Student: What surface does this nanobody cover on its target, the ATP synthase delta subunit from Kocuria rhizophila?

Tutor: A largely helical patch and its neighbouring loops, where nonpolar side chains lie among charged and polar ones. Every structure and binding effect here is predicted, not measured.

Student: The target sequence is MAEASNEPYRPLTVDVDRWAAAATPEIAHQLFEIVDIVDANGALRRALTDPSRSGEDRARLVHTLLDGRANEVAVDIVAELASQRSATERQLGDGIERTAVLVAAAAAENRGGGHALEALVDDLIRFKSMLDRSADVQRAFSDSRASAEAKVTLARRLAHTESDEAALLIERAVSAPRGSLPGRLLEQFAQWVADRQQRWIARVETARPLGEEQLARLQDGLNRLYGRDLKLTTETNPSLVGGLRVQVGEEIIDGSLTHRLGQLQQRIGA

The starting nanobody is QVQLQESGGGLVQAGGSLRLSCAASGSIDNINSMGWYRQAPGKQREFVAISSPTIRIYAGSVKGRFTISRDNAKNTVYLQMNSLEPEDTAVYYCNVKIYGPGYWGQGTQVTVSA

The two are predicted to dock like this:
Amino acid sequence: MAEASNEPYRPLTVDVDRWAAAATPEIAHQLFEIVDIVDANGALRRALTDPSRSGEDRARLVHTLLDGRANEVAVDIVAELASQRSATERQLGDGIERTAVLVAAAAAENRGGGHALEALVDDLIRFKSMLDRSADVQRAFSDSRASAEAKVTLARRLAHTESDEAALLIERAVSAPRGSLPGRLLEQFAQWVADRQQRWIARVETARPLGEEQLARLQDGLNRLYGRDLKLTTETNPSLVGGLRVQVGEEIIDGSLTHRLGQLQQRIGA
Amino acid sequence: QVQLQESGGGLVQAGGSLRLSCAASGSIDNINSMGWYRQAPGKQREFVAISSPTIRIYAGSVKGRFTISRDNAKNTVYLQMNSLEPEDTAVYYCNVKIYGPGYWGQGTQVTVSA
Repeated sequence: MAEASNEPYRPLTVDVDRWAAAATPEIAHQLFEIVDIVDANGALRRALTDPSRSGEDRARLVHTLLDGRANEVAVDIVAELASQRSATERQLGDGIERTAVLVAAAAAENRGGGHALEALVDDLIRFKSMLDRSADVQRAFSDSRASAEAKVTLARRLAHTESDEAALLIERAVSAPRGSLPGRLLEQFAQWVADRQQRWIARVETARPLGEEQLARLQDGLNRLYGRDLKLTTETNPSLVGGLRVQVGEEIIDGSLTHRLGQLQQRIGA
Repeated sequence: QVQLQESGGGLVQAGGSLRLSCAASGSIDNINSMGWYRQAPGKQREFVAISSPTIRIYAGSVKGRFTISRDNAKNTVYLQMNSLEPEDTAVYYCNVKIYGPGYWGQGTQVTVSA
């Protein structure tokens, strides 16, 4: 139990709904710029996460640095995150990154409601799936010698996004993965966007396209199984042996719900 | 590989101005943090000004006197230093950070006489 010293691990989160009406892709972009500044400047990062300072003092430092120089919503978000105690120096940057994704989601929602949020998730997962199936593309994005601009340029050529928010998040994941893998970060970004609608993402692969009635039955079955509204993303995989594969988080389910326990036991015992 | 070429340092009287330049070349893209740091004799290197694509931040000691600017087409960052004080005497370093390790210039001496 880690709270015996009264030093609890606190997630660095903010309630994005406090700023959702003002959310724009430009605010999300500035939050990512601030992540880059914090990641790149160790003395600044240490000052903004220093446990010997009060949270109020750390927030004041954010305002001292950024007032009048970045959008006031971005500044307020960063100040609130910095006011919280960090367990590690990177936790502030991680919190800003997560919040930037949620601001992009709020911006998409402002622009086009729930349909825009669904399209955002679809774009992120589609790009991740393309990465997963191409070793050459994975290698190109994982090459630490390639410039961030080169990775952004490649992502723009490969992605067929319909929104500024999707383009921003894809380009960010490939150019600044911050110690993660681009595909894993894209999946994380997609799940954070889906969380705004209180949904989990379910990846569905089939050997042949599902009809609308089959998809509806699968949707209903999975929603009941997990006790929540799932966002299904579907792909056709002609090389799939057997008819159906569903992934929710780390869990993989075959084409029969009666096999779910066996599939779960196989994953745990593997 | 990134090469950084700094220029514009020198000797100036208190109250004077200097403009430092740092041109980055090679394979760099300027979508990252670029900035100026300084180190006075016997002191640690400290940040002076940092520029990202849309955000500029300054150390409190230079507020209102120094201005950082960028020419993204030339991958060049500038530091306009006005109202210089003897306390500004230091070696000024250009730094460019692409996600990952950063690159440093060789430094240019700025000396402010009373």

How do they meet?

Tutor: Numbering runs sequentially along each chain, without an antibody scheme, and substitutions are always in the binder. Its CDR2 loop lies against the target's Q30, E33, I34 and I37, while CDR3 reaches the target's A40 and A176. The starting design is the current lead until a round beats it.

Student: What does P53S/R56K do?

Tutor: Computed binding goes down sharply. In CDR2, P53 rests against the target's E33 and R56 grazes its R69, but the variant has no reliable placement. Losing proline's rigidity may loosen the loop.

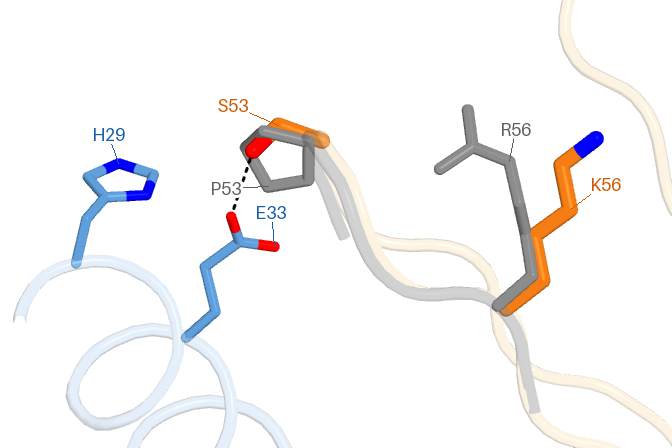
P53S/R56K near the target's H29 and E33, with old side chains gray, new ones orange and target residues blue. These views use one predicted model apiece and draw its polar contacts as dashes; the description keeps to bonds found in a majority of the models.

Student: And D29R/Y99D?

Tutor: Computed binding goes far down. R29 in CDR1 only brushes the target's E149. In CDR3, position 99 trades contact with the target's A176 for P177, and the binder's framework Y37 loses its hydrogen bond to the target's N41. The binder's K63 also nears the target's R69, a possible source of repulsion.

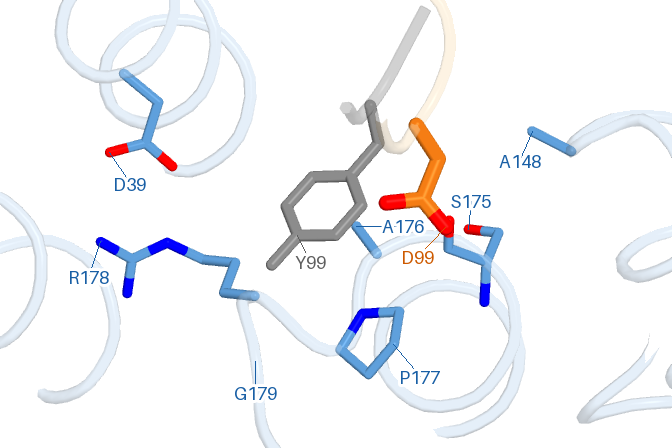
Y99D beside the target's A176, P177 and R178.

Student: What about P53G/Y99E?

Tutor: It sends computed binding steeply down, with no dependable pose. The proline against the target's E33 and the tyrosine against its A176 are both gone. Glycine's flexibility or the added negative charge could be responsible.

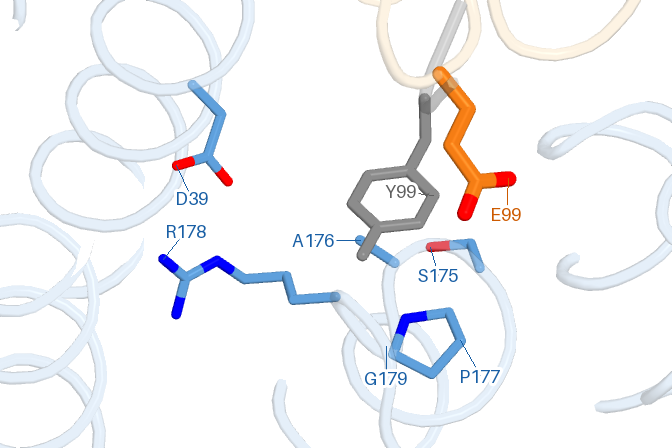
Y99E overlaid on the earlier pose, near the target's S175, A176 and P177.

Student: How does I50T/P53S/I55L/I57L fare?

Tutor: Computed binding goes down heavily, and the pose is uncertain. All lie in CDR2, where I50 meets the target's I37 and N41, I55 nestles among its I34, I37 and A70, and I57 skims nearby leucines. Even leucine differs from isoleucine in shape, though the proline is lost too, so blame cannot be assigned.

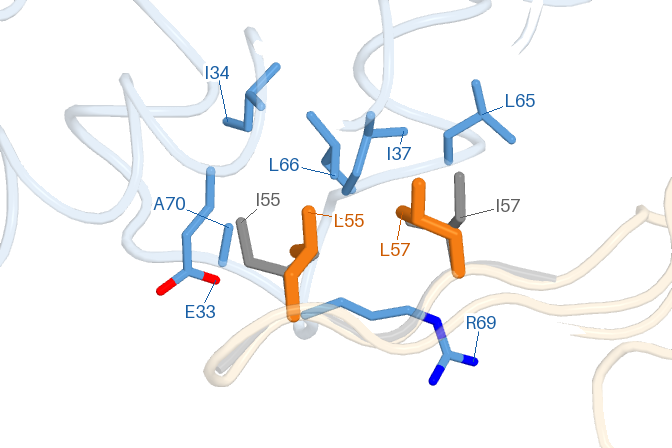
I55L/I57L overlaid on the earlier pose, among the target's I34, I37, L65 and L66.

Student: Next, I31N/S33H/I50L/T54P?

Tutor: Down goes computed binding, by a wide margin, with no settled pose. The binder's I31 and S33 make little contact, but I50 leans on the target's I37, and T54 hydrogen-bonds to its Q30 and E33. Proline has neither a hydroxyl nor a backbone NH, making T54P a plausible culprit.

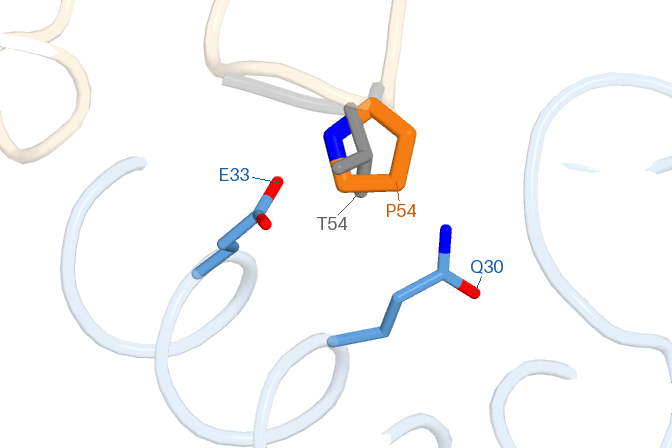
T54P overlaid on the earlier pose, beside the target's Q30 and E33.

Student: What happens with S52F/I55Y/Y99E?

Tutor: Computed binding goes a long way down, and the nanobody cannot be placed with confidence. Phenylalanine cannot keep S52's hydrogen bond to the target's E33, and tyrosine may be too bulky for I55's niche. Position 99 also turns acidic again.

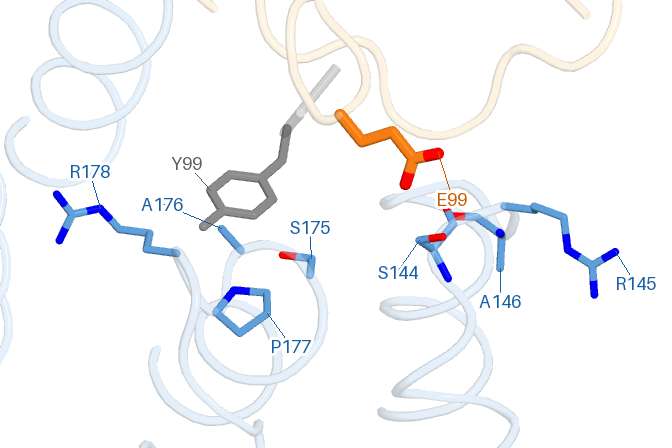
Y99E overlaid on the earlier pose, near the target's A146, S175 and A176.

Student: And D29K/S33L/Y99N?

Tutor: Computed binding goes up sharply, making this the current lead. The binder's S33 only grazed the target's N41, whereas L33 settles against its D36 and I37, probably burying more nonpolar surface. N99 swaps tyrosine's contact with the target's A176 for a hydrogen bond to the backbone of A146. Position 29 has no lasting contact either way. The substitutions are carried forward together, their shares unknown.

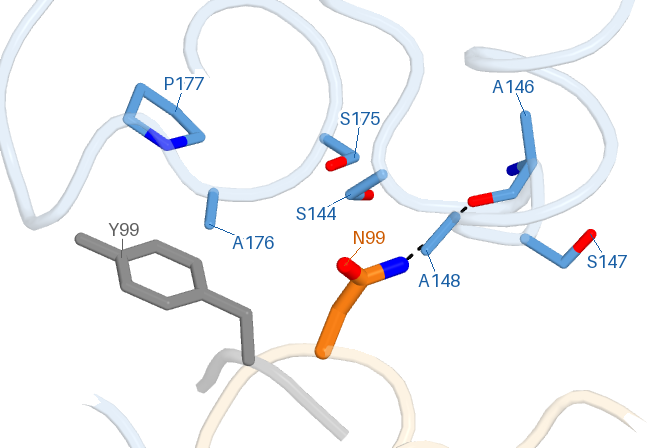
Y99N near the target's S144, A146 and A176.

Student: What comes of T54Q/I55W/I57M/I98S?

Tutor: Computed binding goes down steeply, and no trustworthy pose emerges. I98 has no steady contact to lose, but T54 bonds to the target's Q30 and E33, while I55 and I57 press on its I37. Longer or bulkier side chains may not fit this close-set stretch.

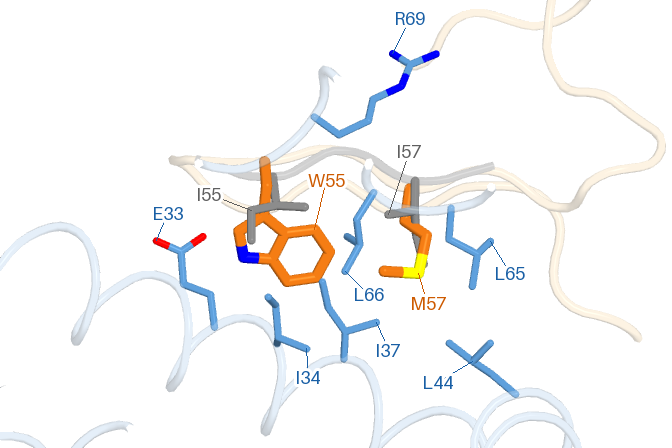
I55W/I57M overlaid on the earlier pose, near the target's I34, I37 and L66.

Student: How about N32R/I98L?

Tutor: Computed binding goes up, and this becomes the current lead. In CDR1, N32 hydrogen-bonded to the target's D36. R32 forms a salt bridge with it and reaches the backbone of the target's S175, which may outweigh sitting near the positive R172. L98 gains a backbone-to-backbone hydrogen bond with the target's A148, and N99 adds a bond to the backbone of its S144. Either substitution could contribute.

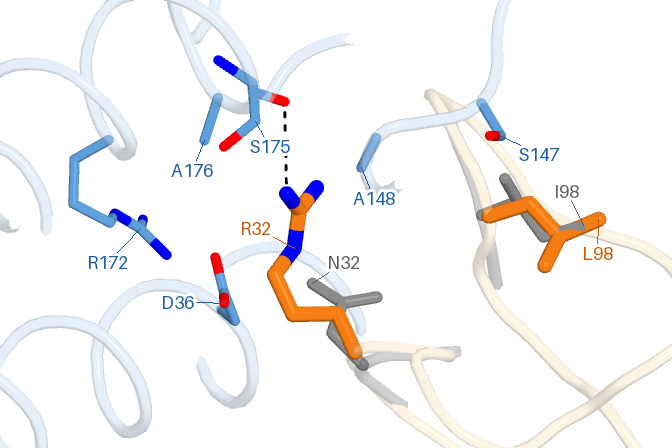
N32R/I98L among the target's D36, A148, R172 and S175.

Student: What does N30R/R32L/N99V do?

Tutor: It takes computed binding far down, and the pose shifts. L32 hardly reaches the target's D36, forfeiting the salt bridge. V99 touches the target's A148 and S175 without asparagine's hydrogen bonds. The binder's N30 lay against the target's E149, while R30 ends up near the like-charged R156.

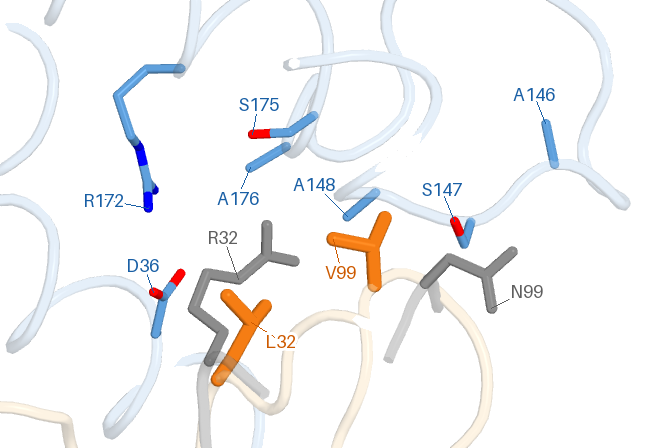
R32L/N99V near the target's D36, A148 and S175.

Student: And R32N/I55W/Y58W?

Tutor: Computed binding goes down greatly, leaving the pose unresolved. Asparagine cannot keep the salt bridge to the target's D36. Tryptophans replace I55, tucked against the target's I34 and I37, and Y58, which lies along its R69. Crowding is a reasonable guess.

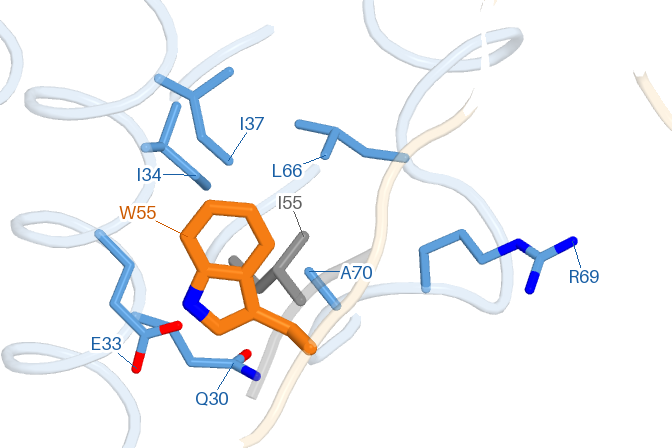
I55W overlaid on the earlier pose, among the target's I34, I37 and A70.

Student: What about N30D/I31A/R56K/G102Q?

Tutor: Computed binding goes up, so this is now the current lead. The contacts don't explain it. D30 sits near the target's like-charged E149, A31 and Q102 make no regular contact, K56 skims the target's R69 as arginine did, and N99 loses its bonds to the target's S144 and A146. R56K is tolerated here, which points to P53S as the likelier problem in the first round.

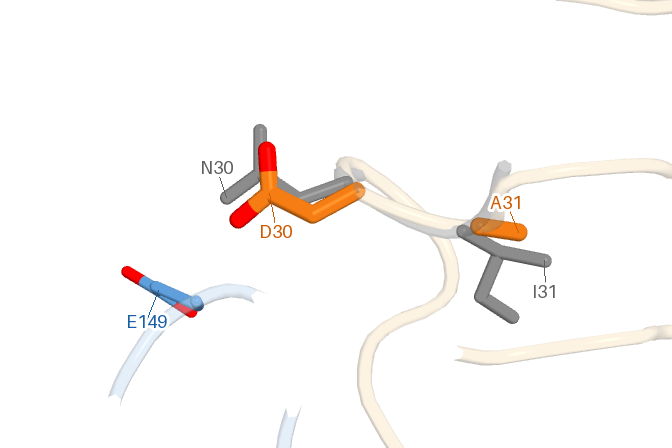
N30D/I31A near the target's E149.

Student: How does R32H/P53G/T54R turn out?

Tutor: Computed binding goes down markedly. H32 still touches the target's D36 but loses the salt bridge and the bonds to S175. G53 scarcely meets the target's E33, and R54 gives up threonine's bonds to Q30 and E33 for a salt bridge with the target's E26. That new pairing apparently cannot offset the losses.

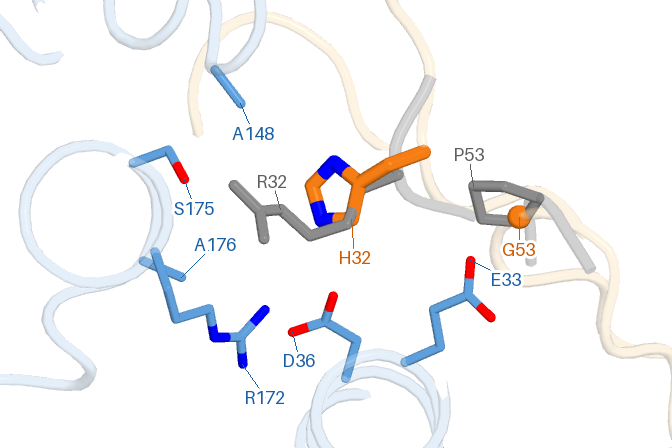
R32H/P53G near the target's E33, D36 and S175.

Student: And L33K/Y58P/N99R?

Tutor: Computed binding goes far down, with no convincing pose. Lysine puts a charge where leucine meets the target's D36 and I37, proline removes the ring against its R69, and arginine may overfill N99's place by its A148 and S175.

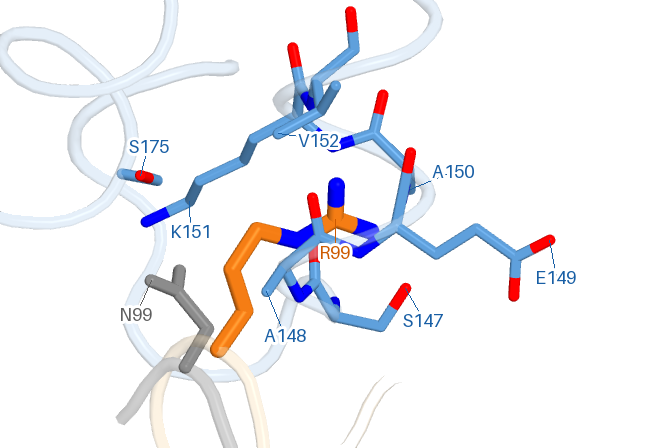
N99R overlaid on the earlier pose, near the target's A148, K151 and S175.

Student: What follows from R32Q/I50T/Y58F/G100L?

Tutor: Computed binding goes down. Q32 touches the target's A148 instead of pairing with D36, and the smaller T50 largely withdraws from the target's I37 and N41. F58 keeps the contact with the target's R69, while L100 just brushes its S144, where glycine had no steady contact. The changes at 32 and 50 look the likelier costs.

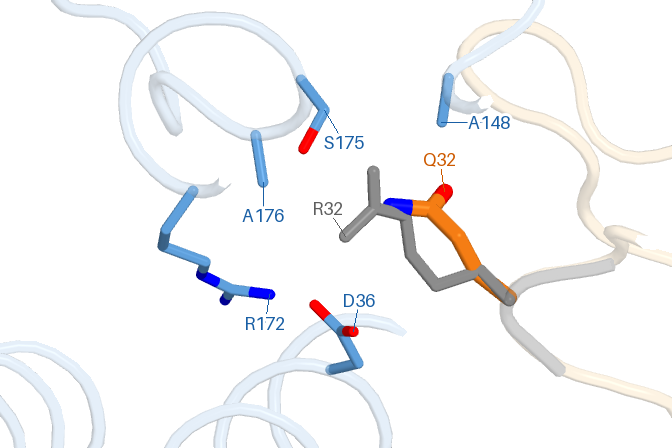
R32Q near the target's D36, A148 and S175.

Student: What about S52E/P53L/T54W?

Tutor: This drives computed binding steeply down, and the model finds no firm placement. All of the original residues grip the target's E33. Glutamate would bring a like charge against it, and the hydroxyls of both S52 and T54 disappear.

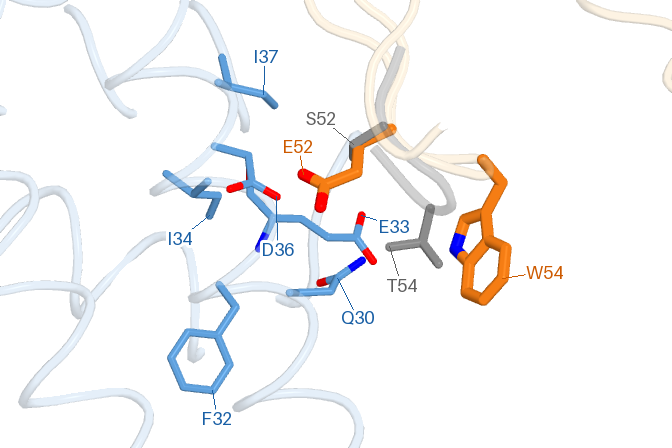
S52E/T54W overlaid on the earlier pose, around the target's Q30, E33 and I37.

Student: And R32H/Y58Q?

Tutor: Computed binding goes down. H32 again touches the target's D36 without a salt bridge, and Q58 only skims the R69 that tyrosine lay against. New hydrogen bonds from K56 to the target's R69 and from N99 to its S175 seem insufficient to compensate.

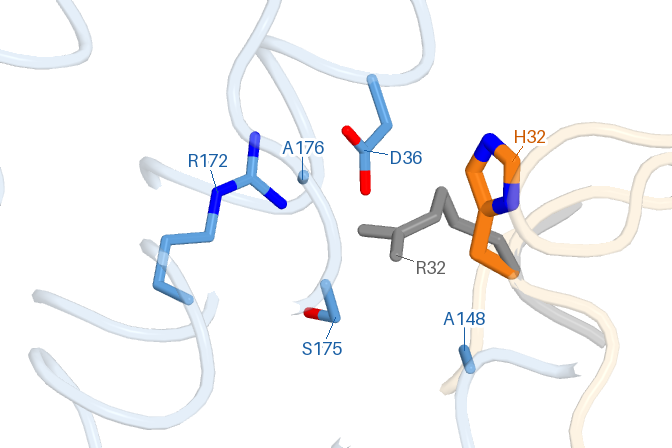
R32H beside the target's D36, R172 and S175.

Student: Which design comes out best overall?

Tutor: The one carrying D29K/N30D/I31A/N32R/S33L/R56K/I98L/Y99N/G102Q. Its computed binding is far above the start's, and its interface is confidently predicted.

Its sequence is QVQLQESGGGLVQAGGSLRLSCAASGSIKDARLMGWYRQAPGKQREFVAISSPTIKIYAGSVKGRFTISRDNAKNTVYLQMNSLEPEDTAVYYCNVKLNGPQYWGQGTQVTVSA

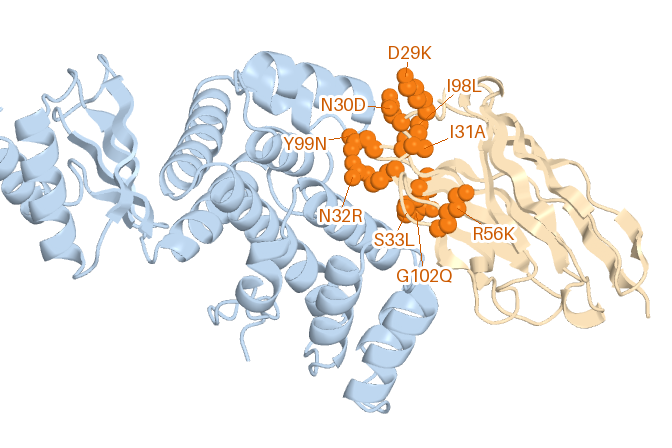
The whole final complex, with the target pale blue, the binder pale orange and side chains that differ from the start as orange spheres.

Student: So what does this target want from a binder?

Tutor: The predictions favor keeping the CDR2 core. Small hydroxyl side chains at 52 and 54 bond to the target's E33, with proline between them. Isoleucines at 50, 55 and 57 cover the nonpolar patch around its I37, and an aromatic ring at 58 lies along its R69.

In CDR1, they favor arginine at 32, spanning the target's D36 and S175, and leucine at 33 against its D36 and I37. In CDR3, they favor a compact, neutral asparagine at 99, near the target's A148 and S175.

Since substitutions always come in groups, these preferences are inferences. The predictions argue against bulky replacements at 52 to 55, losing P53, giving up R32, and placing either charge at 99.